Swapping residues in a nanobody against a probable Fe(2+)-trafficking protein

The target is a small protein annotated as a probable Fe(2+)-trafficking protein, and the binder is a 117-residue nanobody (VHH). Residues are numbered sequentially along each chain, without an antibody numbering scheme.

Target sequence: MSRTIFCTFLQREAEGQDFQLYPGELGKRIYNEISKEAWAQWQHKQTMLINEKKLNMMNAEHRKLLEQEMVNFLFEGKEVHIEGYTPEDKK

Starting nanobody: QWQLVESGGGLVQAGGSLRLSCTASGFPIRYFDVGWYRQTAGNEREWVAFILSSGTILYADSVKGRFTISRDNAKNTVYLQMNSLKPEDTAVYYCAAFLTISLPVSWGQGTPVTVSS

The two are predicted to dock like this:
Amino acid sequence: MSRTIFCTFLQREAEGQDFQLYPGELGKRIYNEISKEAWAQWQHKQTMLINEKKLNMMNAEHRKLLEQEMVNFLFEGKEVHIEGYTPEDKK
Amino acid sequence: QWQLVESGGGLVQAGGSLRLSCTASGFPIRYFDVGWYRQTAGNEREWVAFILSSGTILYADSVKGRFTISRDNAKNTVYLQMNSLKPEDTAVYYCAAFLTISLPVSWGQGTPVTVSS
């Protein structure tokens, strides 16, 4: 069963994801706003980043880098709430 | 070879309890975000409980106060304790592990839970 959403990344209607994969507001926003096409583009970019920067996925800082890069890529740096994350400017 | 195996499903009367297990092999579960999902025929899979590698725990509203997720690193296992079960909780339950939100590393095959009235 496909869903049609307005994809914030593509700025047009496209096929949405099959279910909410991840909890919280970020997971909900991805489900509502990010199409399968946009998600596939991020996954391709992610693979290139891991290889280019030689990331070790058992390293928590490298995983955090990827998560931040995902948010930047999909939402172009717009404010996004990530569960368990405190925004930098809160200090 | 990274694998997750669910167990603990079965038939239970409404109001009863079950404990599901999700055991990892090939990788140390403590570094991963691990979630439980459920799915009924003809419906989307939905997340129900997550434990992040940081220790942060999240529950869907429909299970808050009834389900408890926990992690035993020595057994490389994540548990879902399901109490006060309702017929609406009837589903196939899956676990999944993630390095990041977009890096799923494994899904289990599912363990069916039936709650009868």

The site combines a target loop, F19 through P23, with a helical surface that includes L26, W39, Q46, R63 and M70. Another target loop contributes M57 and M58.

At the start, the nanobody covers the first of these loops with framework residues Y37, E44, R45, W47 and W107. Its variable loops, the CDRs, supply the rest. Binder D33, F50, F98 and I101 gather around target Y22, binder L99 through L103 lie against the helices, and binder P28, Y31 and F32 meet target M58. Every structure and outcome here reflects how a structure prediction model sees the interface, and none comes from an experiment. Swaps always refer to the nanobody.

Design 1. P28->V/F50->Y/I101->Y gives a predicted loss against the starting nanobody, which remains the current lead. The tyrosine at 101 reaches further than isoleucine, adding target I30 and E67, but neighbouring binder S102 trades its hydrogen bonds to target W42 and Q46 for a backbone bond to Y22. Position 50 also lets go of target Y22, and position 28 of M58. These losses may outweigh the extra reach.

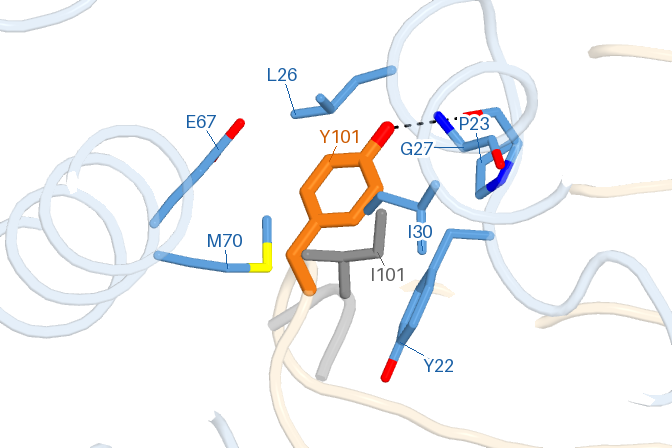
I101->Y among target Y22, L26, I30, E67 and M70, with the old side chain in gray, the new one in orange and target residues in blue. In every panel, a dashed line is a polar contact in that particular model; the text counts only contacts that most of the models share.

Design 2. With D33->E/F50->H/L58->T, computed binding goes down sharply. In the current lead, D33 hydrogen-bonds to target Y22, while F50 and L58 cover target P23. The new design cannot be placed reliably, so its contacts are unknown. One plausible cause is that more polar side chains make a poorer cover for the proline ring.

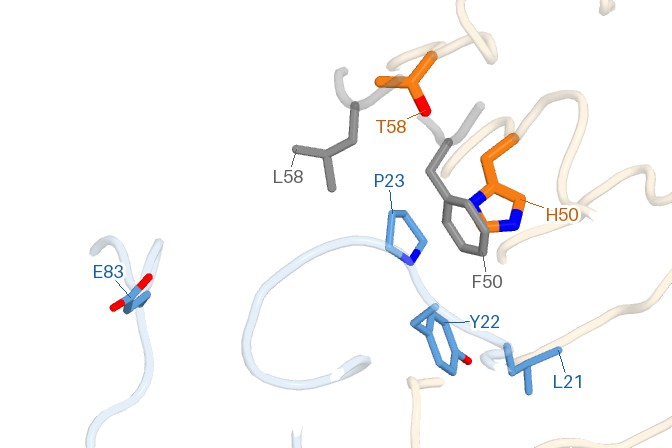
F50->H/L58->T beside target L21, Y22, P23 and E83.

Design 3. F50->Y/S102->T/L103->F brings a large predicted loss, again without a trustworthy binding arrangement. The swaps alter both the cover over target Y22 and P23 and the CDR3 segment facing target W39, W42 and Q46. Each adds bulk, so crowding is possible, but no single swap can be blamed.

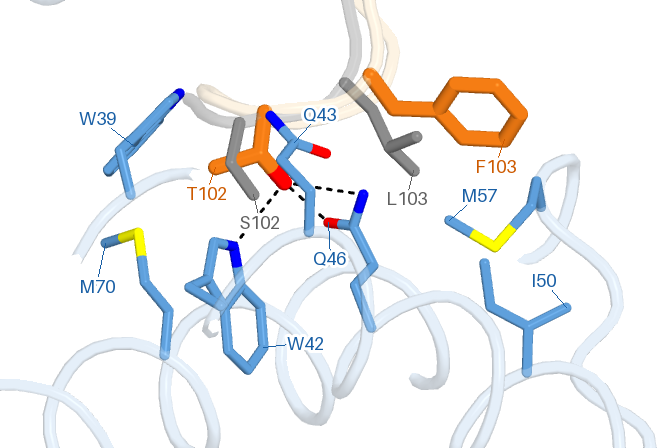
S102->T/L103->F near target W39, W42, Q46 and I50.

Design 4. Computed binding goes down with F32->Y/S102->Y. The serine's hydrogen bonds to target W42 and Q46 disappear, and its replacement only grazes W39. Binder L103 leaves target Q46, and position 32 keeps little hold on target M58. A tyrosine carries its hydroxyl much further from the backbone than serine does, which probably prevents it from serving the same partners.

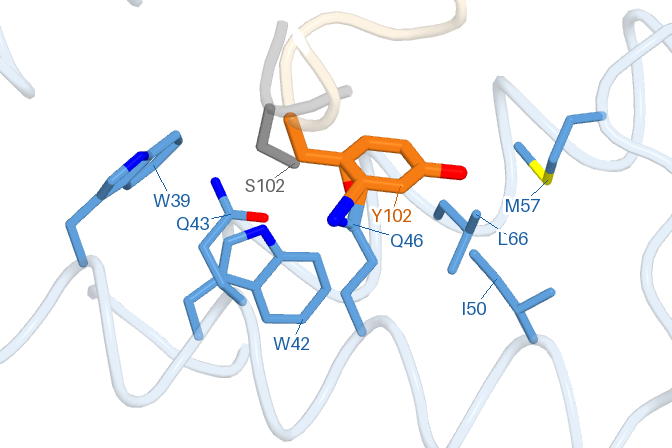
S102->Y with target W39, W42, Q43 and Q46.

Design 5. P28->L/Y31->V/I101->M leaves predicted binding about level, and the current lead stays. Methionine touches the same target residues as isoleucine, Y22, L26 and M70, as might be expected of another nonpolar side chain. Both CDR1 swaps loosen contact with target M58, suggesting that this packing matters little, although the swaps could be offsetting one another.

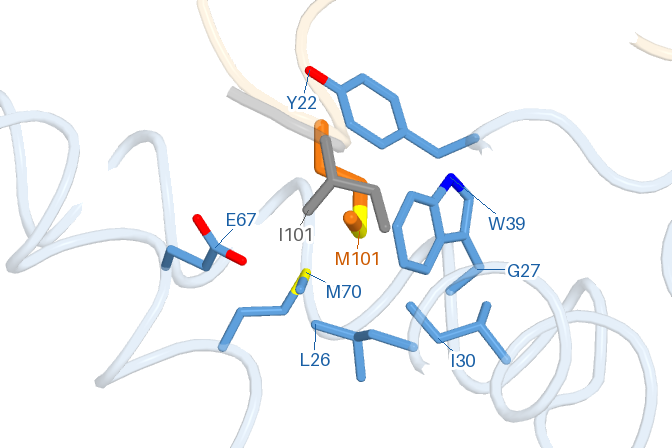
I101->M among target Y22, L26 and M70.

Design 6. For F50->M/I101->Y, the result is a large predicted loss. Both original side chains rest against target Y22, and the altered nanobody has no dependable placement to inspect. Design 1 changes these positions too, which hints that the ring at 50, a nonpolar tip at 101, or both are important.

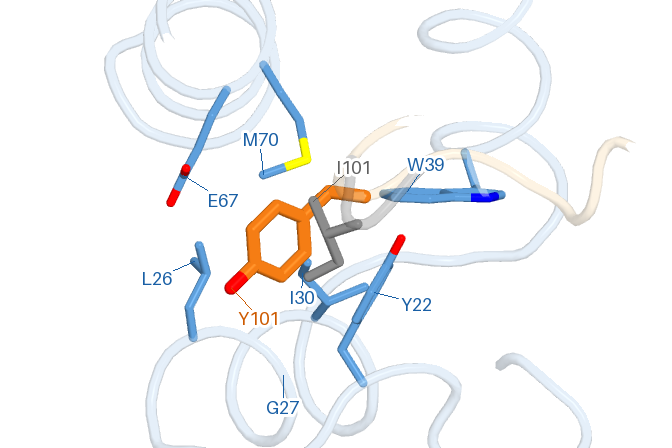
I101->Y facing target Y22, L26, I30 and W39.

Design 7. D33->E/S102->M makes essentially no difference to computed binding and is not carried forward. Glutamate preserves the hydrogen bond to target Y22 and adds packing there. Methionine gives up serine's side-chain hydrogen bonds but lies against target W42, Q46 and L66, with a backbone hydrogen bond to Q46. Binder L103 loses its contact with Q46. New packing seems to balance what is surrendered.

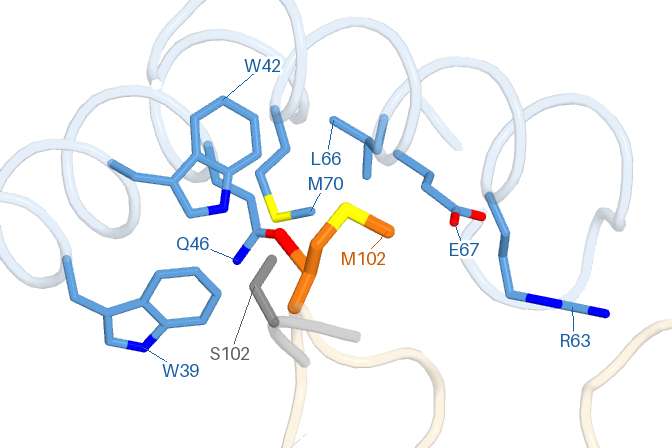
S102->M beside target W42, Q46 and L66.

Design 8. D33->I/T100->E/I101->S/S102->Y sends computed binding far down. With no reliable complex, only the old contacts offer clues. Isoleucine cannot make aspartate's side-chain hydrogen bond to target Y22, and serine at 101 offers little nonpolar surface to target L26 and M70. The residues facing target R63 and Q46 change as well, so several causes are possible.

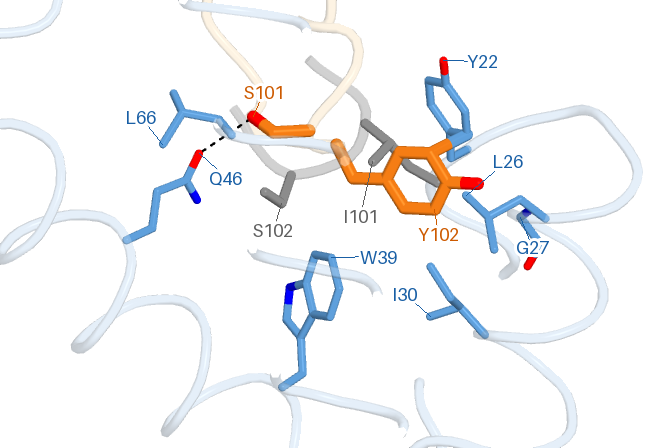
I101->S/S102->Y near target Y22, L26, W39 and Q46.

Design 9. A predicted loss follows F98->Y/L103->V. The new tyrosine hydrogen-bonds to the backbone of target L21, but packing against that leucine is lost at binder positions 98, 37 and 107. The shorter valine scarcely reaches target Q46. An added hydrogen bond apparently need not repay the nonpolar contact lost around it.

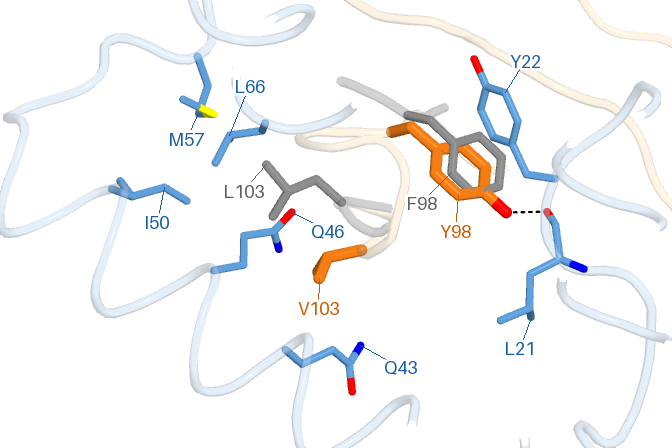
F98->Y/L103->V with target L21, Y22 and Q46.

Design 10. L52->F/F98->I/T100->N/I101->F yields a predicted gain and becomes the current lead. Where leucine at 52 only brushes target Y22, phenylalanine lies against Y22, P23, E83 and G84. Binder F101 retains target Y22, L26 and M70 and adds E67. Binder I98 keeps target L21 and Y22, while position 100 shifts from target R63 to M57. Fuller aromatic packing around Y22 is a reasonable explanation, though the four swaps share the credit.

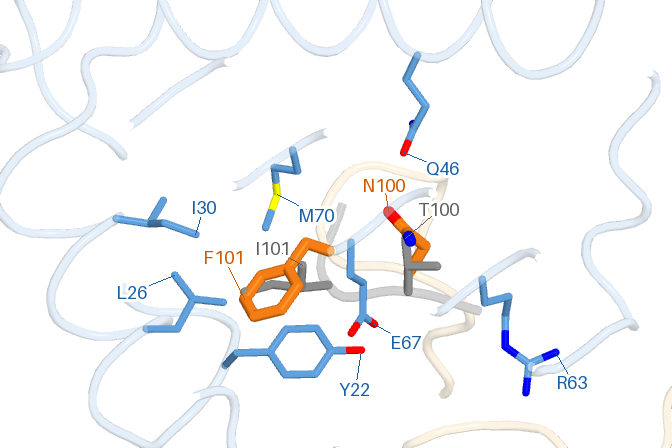
T100->N/I101->F among target Y22, L26, R63, E67 and M70.

Design 11. I98->L/N100->L lowers computed binding relative to the new lead. Position 98 keeps its partners, and leucine at 100 extends beyond target M57 to R63, L66 and Y85. However, binder Y31 loses its backbone hydrogen bond to target R63, and binder L99 leaves target M58 and R63. The leucine at 100 may be gaining contacts at its neighbours' expense.

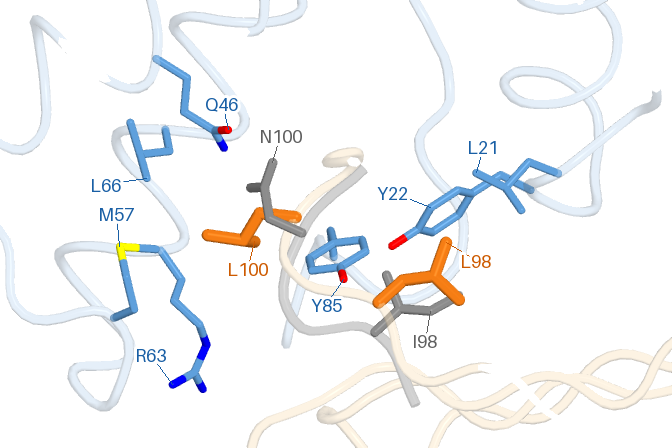
I98->L/N100->L with target L21, Y22, M57, R63 and L66.

Design 12. S53->Q/S54->L/N100->H/S102->F produces a predicted loss. Binder Q53 and H100 form hydrogen bonds to target R63 and E67, respectively, and F102 finds packing that includes target I50, M57 and L66. Against that, the hydrogen bonds of binder S102 vanish, as do those from binder S54 to target G84 and binder Y31 to target R63. The old polar network may be worth more than its replacement.

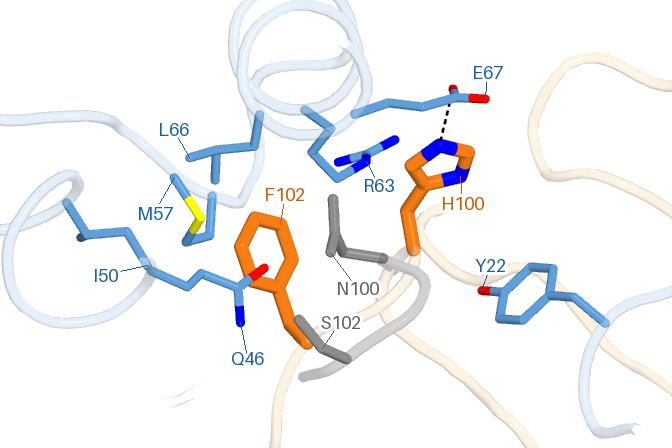
N100->H/S102->F near target Q46, I50, R63 and E67.

Design 13. Computed binding falls steeply with F50->Y/L58->N/N100->P. Positions 50 and 58 keep their target partners, proline moves from target M57 to R63, and new backbone hydrogen bonds appear in CDR3. Meanwhile binder E44, L99 and S102 lose interactions with target F19, M58 and W42, respectively. Proline may constrain the loop unfavorably, but the contacts alone do not explain so large a drop.

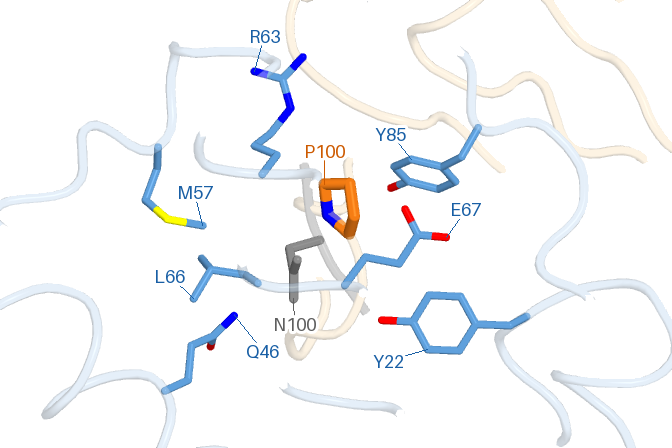
N100->P beside target Y22, M57 and R63.

Design 14. F32->H/N100->M registers as a predicted loss. Position 32 has no stable target contact before or after. Methionine adds target R63 and L66 and a backbone hydrogen bond to Q46, yet binder Y31 and L99 lose the same interactions as in design 11. The repetition suggests that a larger nonpolar residue at 100 disturbs the arrangement around target R63.

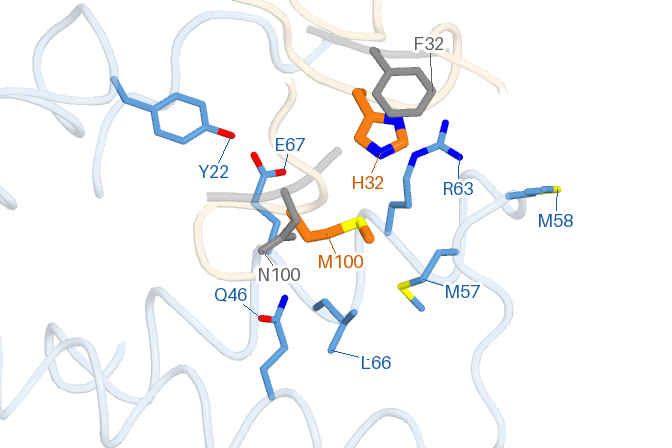
F32->H/N100->M with target M57, M58, R63 and L66.

Design 15. With Y31->E/S102->G/P104->L, computed binding goes up, and all three swaps enter the current lead. Glutamate keeps target M58 and adds a salt bridge to the positively charged target R63, while binder N100 now hydrogen-bonds to that arginine's backbone. Glycine sheds serine's hydrogen bonds and only skims the target, and position 104 still makes no lasting contact. Charge pairing and a more adaptable loop could both contribute.

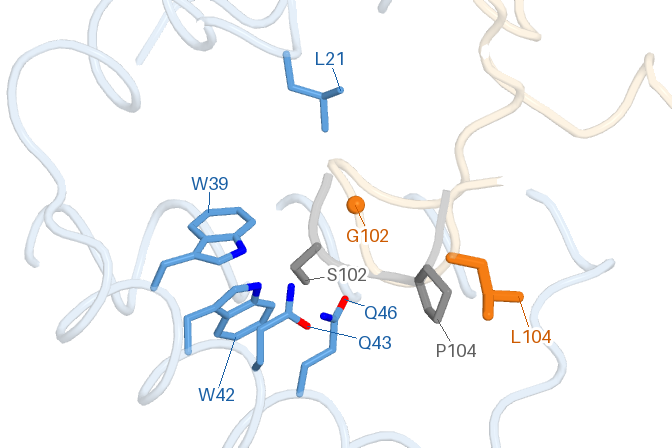
S102->G/P104->L near target L21, W39, Q43 and Q46.

Design 16. T56->R/V105->T gives a predicted gain and takes over as the current lead. Position 56 gives up target G84, position 105 loses its faint touch on target L21, and neither new side chain settles on the target. Binder F101 does pick up target I30, but the contacts offer no clear explanation, and the effect may be indirect.

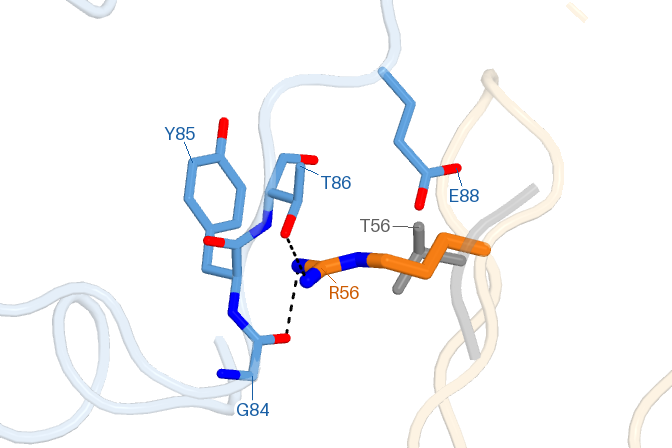
T56->R with target G84, Y85, T86 and E88.

Design 17. I98->W/G102->Q results in a large predicted loss. Tryptophan still meets target L21 and Y22, and glutamine makes only glancing contact with Q43 and Q46. Nearby, binder F101 loses its backbone hydrogen bond to target Y22, and binder L103 comes away from target Q46 and I50. The added bulk plausibly shifts CDR3 out of its seat.

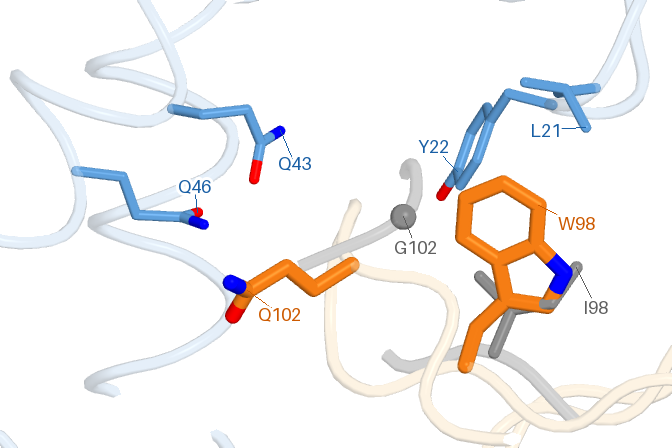
I98->W/G102->Q beside target L21, Y22, Q43 and Q46.

The best design overall is design 16, a large predicted gain over the start. It combines the swaps from designs 10, 15 and 16.

Final nanobody: QWQLVESGGGLVQAGGSLRLSCTASGFPIREFDVGWYRQTAGNEREWVAFIFSSGRILYADSVKGRFTISRDNAKNTVYLQMNSLKPEDTAVYYCAAILNFGLLTSWGQGTPVTVSS

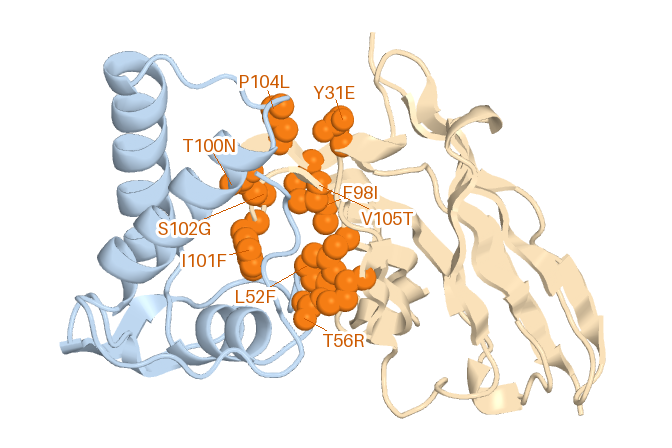
The whole final complex, with the target in pale blue, the nanobody in pale orange and side chains that differ from the start as orange spheres.

The predictions favor a binder that wraps the target's F19 to P23 loop in aromatic and other nonpolar side chains. Binder F50, F52, I98 and F101 surround target Y22, with an acidic residue at 33 supplying a hydrogen bond. Binder Y37, W47 and W107 cover the rest of that loop, although no swap tests them.

On the helical side, the favored binder has phenylalanine at 101, reaching target L26, I30, W39 and M70, and leucine at 103 against target Q46, I50 and M57. Around target R63 the preference appears polar, with binder E31 pairing with the charge and N100 bonding to the backbone. Glycine or serine suits binder position 102, and flexible methionine seems tolerated.

The predictions disfavor designs that replace binder F50, put tyrosine or tryptophan at 98, exchange N100 for a bulkier residue or proline, or place a hydroxyl at 101 or an aromatic ring at 102. Because every design combines swaps, these are patterns and do not isolate any one residue's effect. Across them, extra contacts at a swapped position often accompany a predicted loss when neighbouring residues lose theirs.